# Tuning a minibinder against an Actinomycetes PIN domain protein

The target is a PIN domain-containing protein from Actinomycetes.

Target sequence: MTFGAVLDANVLVPVALADTLLGAAEAGLFRPLWSGRILAEVRSAVLRVRPELAPARVDARLHAMNAAFEDALVTGWEPLVDGIVLGDDPDDRHVVATALRGGAEAVVTSNLSDFPEPAMTGLGLHAVSADDFLLDLADLDSDAMLAVVRRQAAVKTRPPLTVGDVLAALARAGVPRFAAHVRAIVV

Starting minibinder: RRDLLRYLYLMFVMSVKYYGRHNDYESLAEYLRRLRRFITSRELKDFYRKFIRRFGDPEIGRKLRRAIRRAAGDIFDNPDDFFDDD

The predicted pose of the binder on its target:
């Protein structure tokens, strides 16, 4: 039994943040979940921000994510969407439907306002920021999270990255408190 | 057992944050009573220590300690023993 969390598209767009979250999942700290629609939103957002990237490179990364986490892709969520009340903006109901269909406990997002607490709690779900979630994982298993960040740095060769470089990228990606927490351990 | 404790710890964190934000000490105490049926007192003390390490800043920590004291007769013989290692 592993804590299931749907990863909203906005935490999967910044590469440093996505790699840290997926590294924690690979270490067994939580079970990541997403849908084809979430991945399509990631694809669209990456290509909009970085139009110079070949679409095939973005597709290869998304395929690698699905290959590495063979149980992460949730299907059959679409019929649940119409039954979800999330506030005035229906655009994120598919994320909640993915969580319900996939049996997740939480949605990890950079924008908590998209997931109002009364609506989420009424469905038996929690919305949590990426920064808070990574800090919770670090409280759970500090050594595992330090190893995740160290491996993330060690696999980079163009350009080579230090742990400090990874932490700086994480702070820019919206998890500055997690980055500071790890920095204090490393020193 | 390790996977179960990891799962239950993350559920504990989400629940404490939720009930703490709403000042709902009664529901938090009831949640802790239910959790204690699945984990030992020592394991619950470990959850508390992990949580309070980062949330030792007073508000959430005070709320959790208050809920533990409210539930103490159901969870611990002596709640002060729970806090000895703070």
């Amino acid at each position: 039994m592993t804590f299931g969390a749907v990863l909203d598209a906005n935490v999967l767009v910044p590469v440093a943040l996505a790699d840290t979250l997926l590294g924690a999942a690979e270490a067994g700290l939580f079970r990541p979940l997403w849908s084809g629609r979430i991945l399509a939103e990631v694809r669209s957002a990456v290509l909009r921000v970085r139009p110079e990237l070949a679409p095939a490179r973005v597709d290869a990364r998304l395929h690698a994510m699905n290959a590495a986490f063979e149980d992460a892709l949730v299907t059959g969520w679409e019929p649940l969407v119409d039954g979800i009340v999330l506030g005035d903006d229906p655009d994120d109901r598919h994320v909640v439907a993915t969580a319900l269909r996939g049996g997740a406990e939480a949605v990890v997002t950079s924008n908590l306002s998209d997931f109002p607490e009364p609506a989420m709690t009424g469905l038996g779900l929690h919305a949590v920021s990426a920064d808070d979630f990574l800090l919770d994982l670090a409280d759970l298993d500090s050594d595992a999270m330090l190893a995740v960040v160290r491996r993330q740095a060690a696999v980079k060769t163009r350009p080579p990255l230090t742990v400090g470089d990874v932490l700086a990228a994480l702070a820019r990606a919206g998890v500055p408190r997690f980055a500071a927490h790890v920095r204090a351990i490393v020193v | 057992r390790r996977d179960l404790l990891r799962y239950l710890y993350l559920m504990f964190v989400m629940s404490v944050k939720y009930y703490g934000r709403h000042n709902d000490y009664e529901s938090l105490a009831e949640y802790l009573r239910r959790l204690r049926r699945f984990i030992t007192s020592r394991e619950l003390k470990d959850f508390y220590r992990k949580f309070i390490r980062r949330f030792g800043d007073p508000e959430i920590g005070r709320k959790l300690r208050r809920a533990i004291r409210r539930a103490a007769g159901d969870i611990f013989d002596n709640p002060d023993d729970f806090f000895d290692d703070d």

Every structure and outcome here comes from computer prediction, not from experiment.

## Along the binder's first helix

After Tyr9→Phe + Met14→Leu, predicted binding deteriorates sharply. In the starting design, binder Tyr9 rests against the target's Asp139 and Leu140, while Met14 reaches the target's Phe3, His126 and Val128. The variant has no reliable placement on the target, so neither mutation can be singled out.

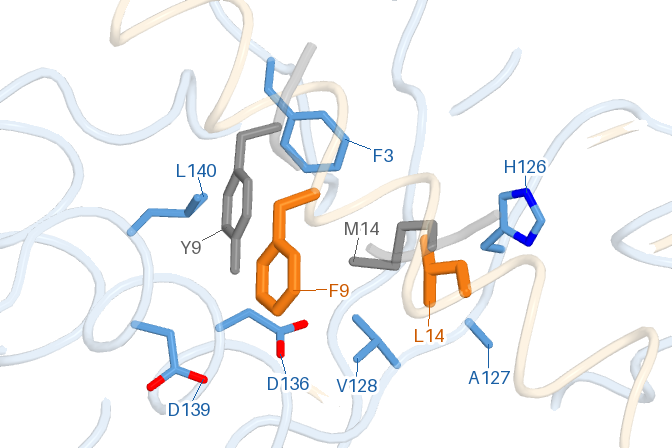
Met14→Leu and Tyr9→Phe near the target's Phe3, His126, Val128, Asp139 and Leu140, with old side chains gray, new ones orange and target residues blue. The close-ups each come from a single predicted structure, whose polar contacts are dashed; the text goes by what most predictions agree on, which may be fewer bonds.

For Tyr9→Phe + Tyr18→Arg, predicted binding is steady. Binder Phe9 keeps the tyrosine's contacts without its hydroxyl. Binder Tyr18 lies against the target's Glu117 and Thr121; arginine instead forms a salt bridge to Glu117, hydrogen-bonds to Thr121 and the Leu125 backbone, and touches His126. Binder Met14 also reaches target Phe133. These additions bring no net gain, and the starting sequence remains the working design.

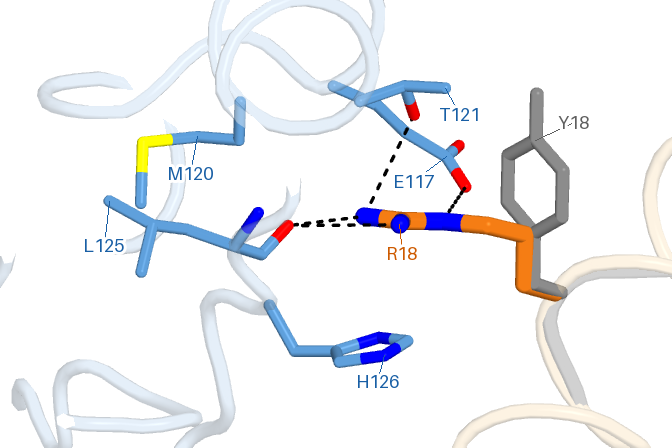
Tyr18→Arg beside the target's Glu117, Thr121, Leu125 and His126.

Leu4→Arg + Met14→Leu + Lys17→Arg is a predicted loss for binding. Binder Leu4 only grazes target Met1, and arginine finds no lasting partner there. Binder Arg17 keeps the lysine's salt bridge to target Asp136 and adds contact with Asp132, while Leu14 meets the same residues as methionine. The contacts leave the loss unexplained, though both weakened variants so far carry Leu14.

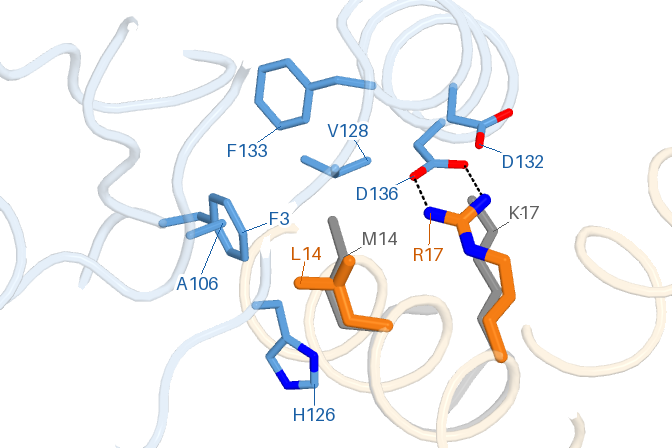
Met14→Leu and Lys17→Arg near the target's Phe3, His126, Val128, Asp132 and Asp136.

With the working design as the baseline, Leu10→Phe + Tyr18→Lys greatly lowers predicted affinity. Binder Leu10 normally nestles among the target's Phe3, Asp136, Leu137 and Leu140, and this variant cannot be placed with confidence. A rigid ring may crowd that mostly hydrophobic site, but lysine replacing the binder's Tyr18 could contribute too.

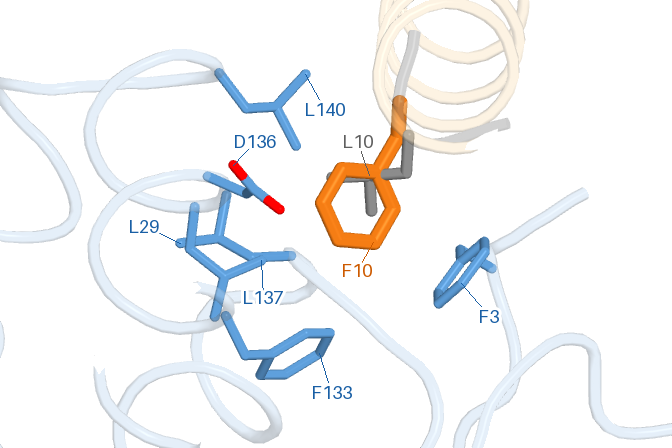
Leu10→Phe among the target's Phe3, Asp136, Leu137 and Leu140.

The effect of Leu4→Tyr + Leu10→Val + Arg21→Lys on modelled target engagement is a large reduction. No dependable complex emerges. Valine is shorter than the binder's Leu10 and less suited to a helix, while lysine may not reproduce the salt bridge from binder Arg21 to target Glu117. Either could matter, as could the bulkier residue at peripheral position 4.

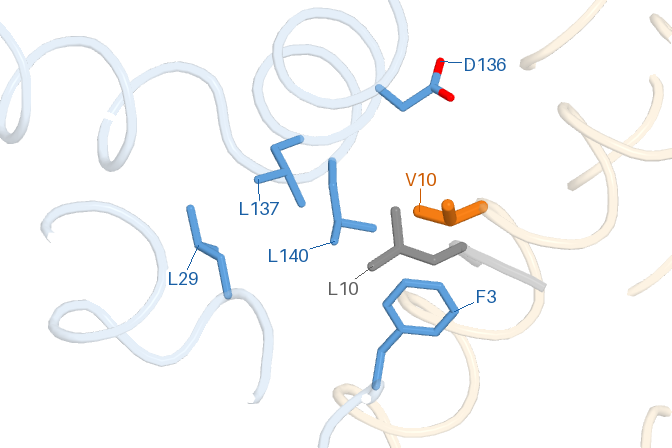
Leu10→Val facing the target's Phe3, Leu29, Leu137 and Leu140.

Upon Asp3→Phe + Met14→Trp, the complex is predicted to form far less readily. Binder Asp3 only brushes target Met1, so the replacement of well-embedded Met14 is the likelier cause. Tryptophan may be too bulky for the space by the target's Phe3, His126 and Val128, although the variant's position is too uncertain to confirm a clash.

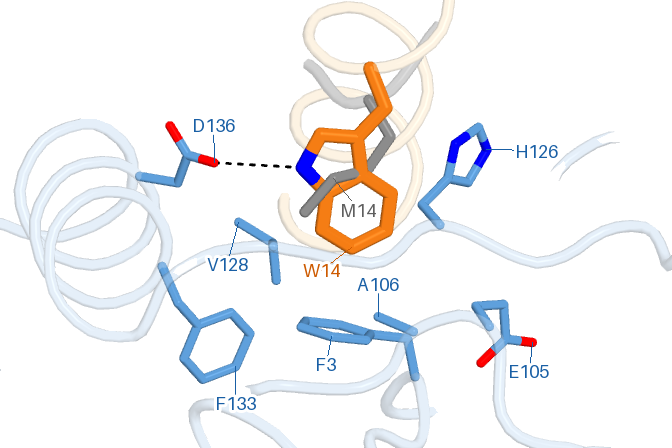
Met14→Trp near the target's Phe3, His126, Val128 and Phe133.

Predicted binding deteriorates after Met14→Gln + Tyr18→His. Binder Gln14 still touches the target's Phe3 and His126, but trades Val128 for a hydrogen bond to Asp136. Binder His18 hydrogen-bonds to target Glu117 and stays against Thr121. Elsewhere, binder Arg6 loses contact with target Leu29, and binder Tyr9 with target Asp139. The new hydrogen bonds apparently do not repay the lost packing.

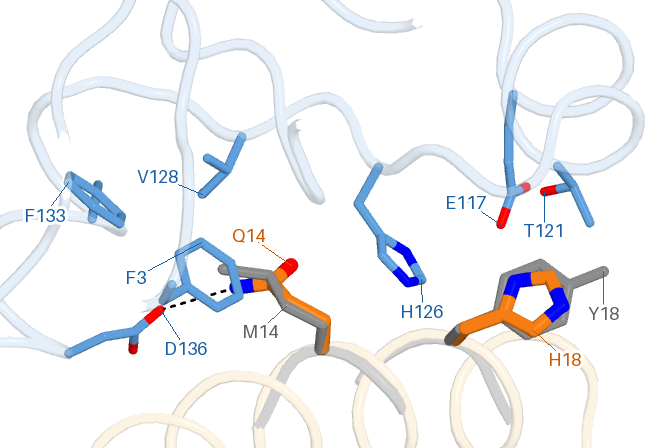
Met14→Gln and Tyr18→His with the target's Phe3, Glu117, Thr121, His126, Val128 and Asp136.

## Around the target's Asp136 and Leu140

For Lys50→Glu + Arg54→Gly, predicted binding is much lower. Binder Arg54, in a loop, lies against target Leu135 and forms salt bridges to Asp136 and Asp139. Binder Lys50, in the third helix, skims the target's Asp139 and Leu140. Removing the arginine and putting a negative charge beside this acidic patch plausibly explains why no convincing complex appears.

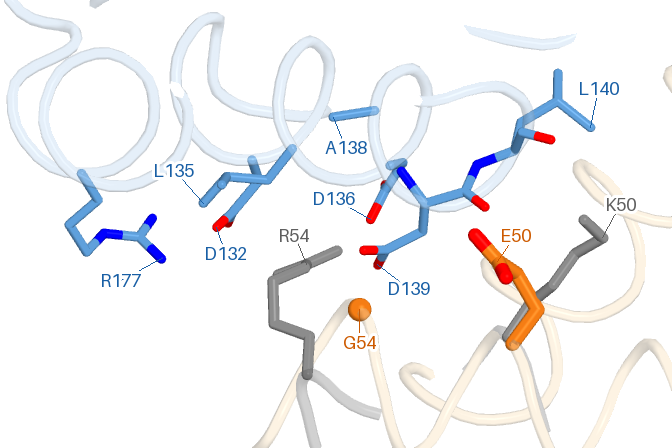
Arg54→Gly and Lys50→Glu, overlaid on the working design's pose, near the target's Leu135, Asp136, Asp139 and Leu140.

Leu10→Gln + Val13→Thr + Lys50→Gln is a large predicted loss for binding. The mutations make binder position 10 polar, add a hydroxyl where binder Val13 meets target Asp136, and remove a positive charge near target Asp139. The binding mode becomes uncertain. Burying glutamine among hydrophobic residues is a plausible cost, though it is not tested alone.

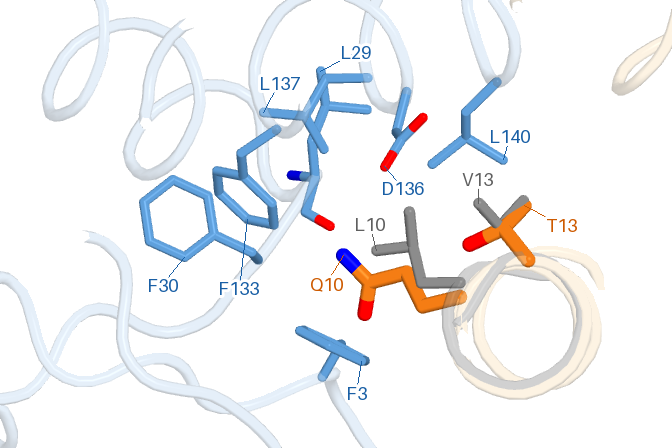
Leu10→Gln and Val13→Thr, overlaid on the working design's pose, near the target's Phe3, Asp136, Leu137 and Leu140.

Relative to the working design, Arg6→Tyr + Val13→Thr lowers predicted affinity. Binder Arg6 touches the target's Leu29 and Leu140, hydrogen-bonds to the Gly28 backbone and forms a salt bridge to Asp141. Tyrosine keeps the leucine contacts and hydrogen-bonds to Asp141, but loses the charge pairing and the backbone bond. That may outweigh a new hydrogen bond from binder Thr13 to target Asp136, and new contacts from binder Met14 to the target's Ala106 and Phe133.

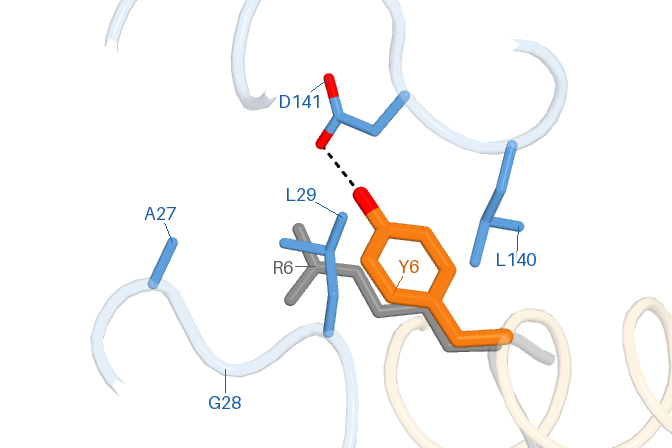
Arg6→Tyr beside the target's Gly28, Leu29, Leu140 and Asp141.

Modelled target engagement is greatly reduced by Leu10→Arg + Arg54→Trp. The variant finds no trustworthy position on the target. It puts a charge into binder Leu10's largely nonpolar site and removes the charge that binder Arg54 offers the target's Asp136 and Asp139. Either might be enough to cause the drop.

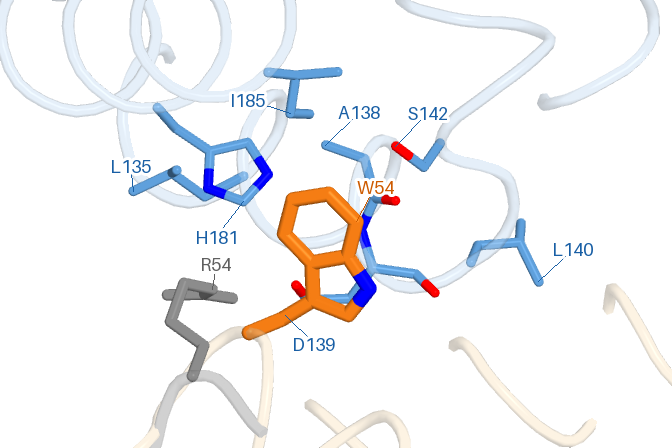
Arg54→Trp, overlaid on the working design's pose, near the target's Leu135, Asp139 and Leu140.

## The interface rim and the binder's third helix

Upon Tyr9→Phe + Tyr18→Met, the complex is predicted to form more readily, and this variant becomes the working design. Binder Phe9 stays against the target's Asp139 and Leu140. Binder Met18 gives up target Glu117, keeps Thr121 and gains His126, while binder Met14 picks up target Phe133.

The earlier variant with Phe9 and Arg18 differs only at position 18 and merely holds level, despite also reaching target Phe133. Methionine therefore seems to suit this spot better than arginine, perhaps because a flexible nonpolar chain sheds water more cheaply.

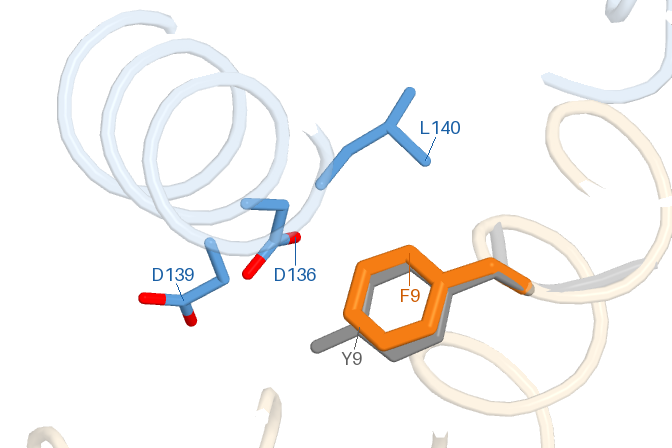
Tyr9→Phe beside the target's Asp136, Asp139 and Leu140.

After Arg6→Phe + Arg21→His + His22→Lys, predicted binding deteriorates steeply. The mutations replace binder Arg6, which pairs with target Asp141, and binder Arg21 and His22, which make a salt bridge and a hydrogen bond to target Glu117. No credible complex remains, possibly because polar anchors at both ends of the helix are disturbed together.

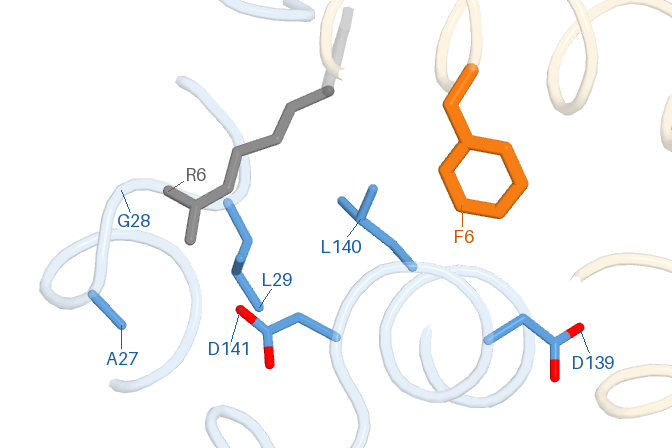
Arg6→Phe, overlaid on the working design's pose, near the target's Gly28, Leu29, Leu140 and Asp141.

For Arg42→Asp + Lys45→Arg + Arg49→Lys, predicted binding is higher, and all three are carried into the working design. They sit in the binder's third helix and make no persistent contact with the target before or after, so contacts do not explain the gain. An effect on the binder's own fold or charge balance is possible.

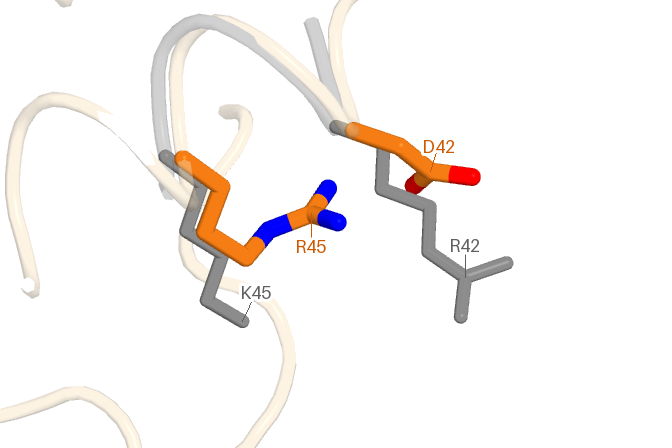
Arg42→Asp and Lys45→Arg, with no target residue close enough to be drawn.

Met14→Leu + His22→Gln is a predicted loss for binding, so the working design stands. Binder His22 now only skirts target Glu117, and glutamine makes similarly faint contact with Glu117 and Thr121. Binder Leu14 retains the target's Phe3, His126 and Val128 but loses Phe133. Every variant with Leu14 fares worse, suggesting that methionine's longer, unbranched chain fits better.

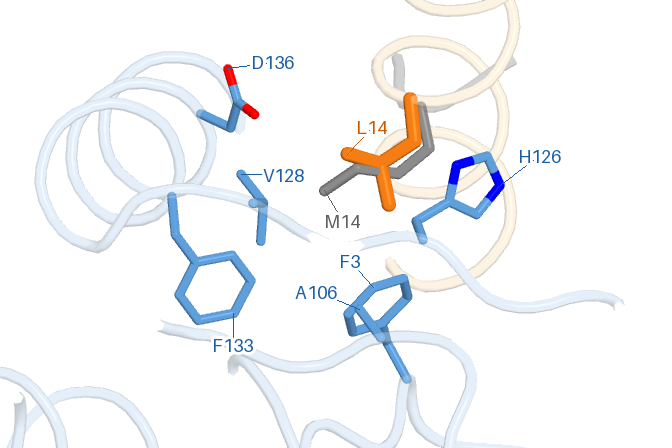
Met14→Leu near the target's Phe3, His126, Val128 and Phe133.

## What the target wants from a binder

The best design carries Tyr9→Phe + Tyr18→Met + Arg42→Asp + Lys45→Arg + Arg49→Lys. It has a confidently modelled interface and is predicted to bind far better than the starting design.

Final sequence: RRDLLRYLFLMFVMSVKMYGRHNDYESLAEYLRRLRRFITSDELRDFYKKFIRRFGDPEIGRKLRRAIRRAAGDIFDNPDDFFDDD

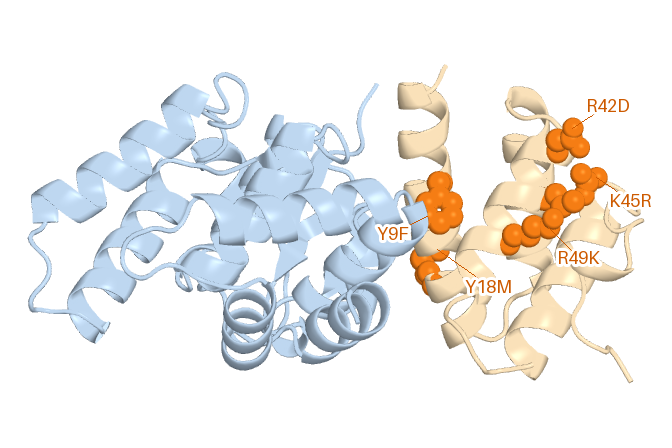
The final complex, with the target pale blue, the binder pale orange and side chains that differ from the start as orange spheres.

The predictions favor a helix with a hydrophobic middle. Binder Leu10 fits among the target's Phe3, Leu137 and Leu140, and binder Met14 spans the target's Phe3, His126, Val128 and Phe133. Every variant that replaces either does worse, although always with other mutations present. Around them, the binder offers an aromatic ring at position 9, a small nonpolar valine at 13 and a flexible methionine at 18. Binder Tyr7 and Met11, never varied, cover the target's Phe3 and Glu105.

At the edges, the predictions favor positive charges facing the target's acidic residues: binder Arg6 with Asp141, Lys17 with Asp136, Arg21 with Glu117, and Arg54 with Asp136 and Asp139. They argue against stripping those charges, against making positions 10 and 14 bulkier, shorter or polar, and against assuming that an extra hydrogen bond will improve the design.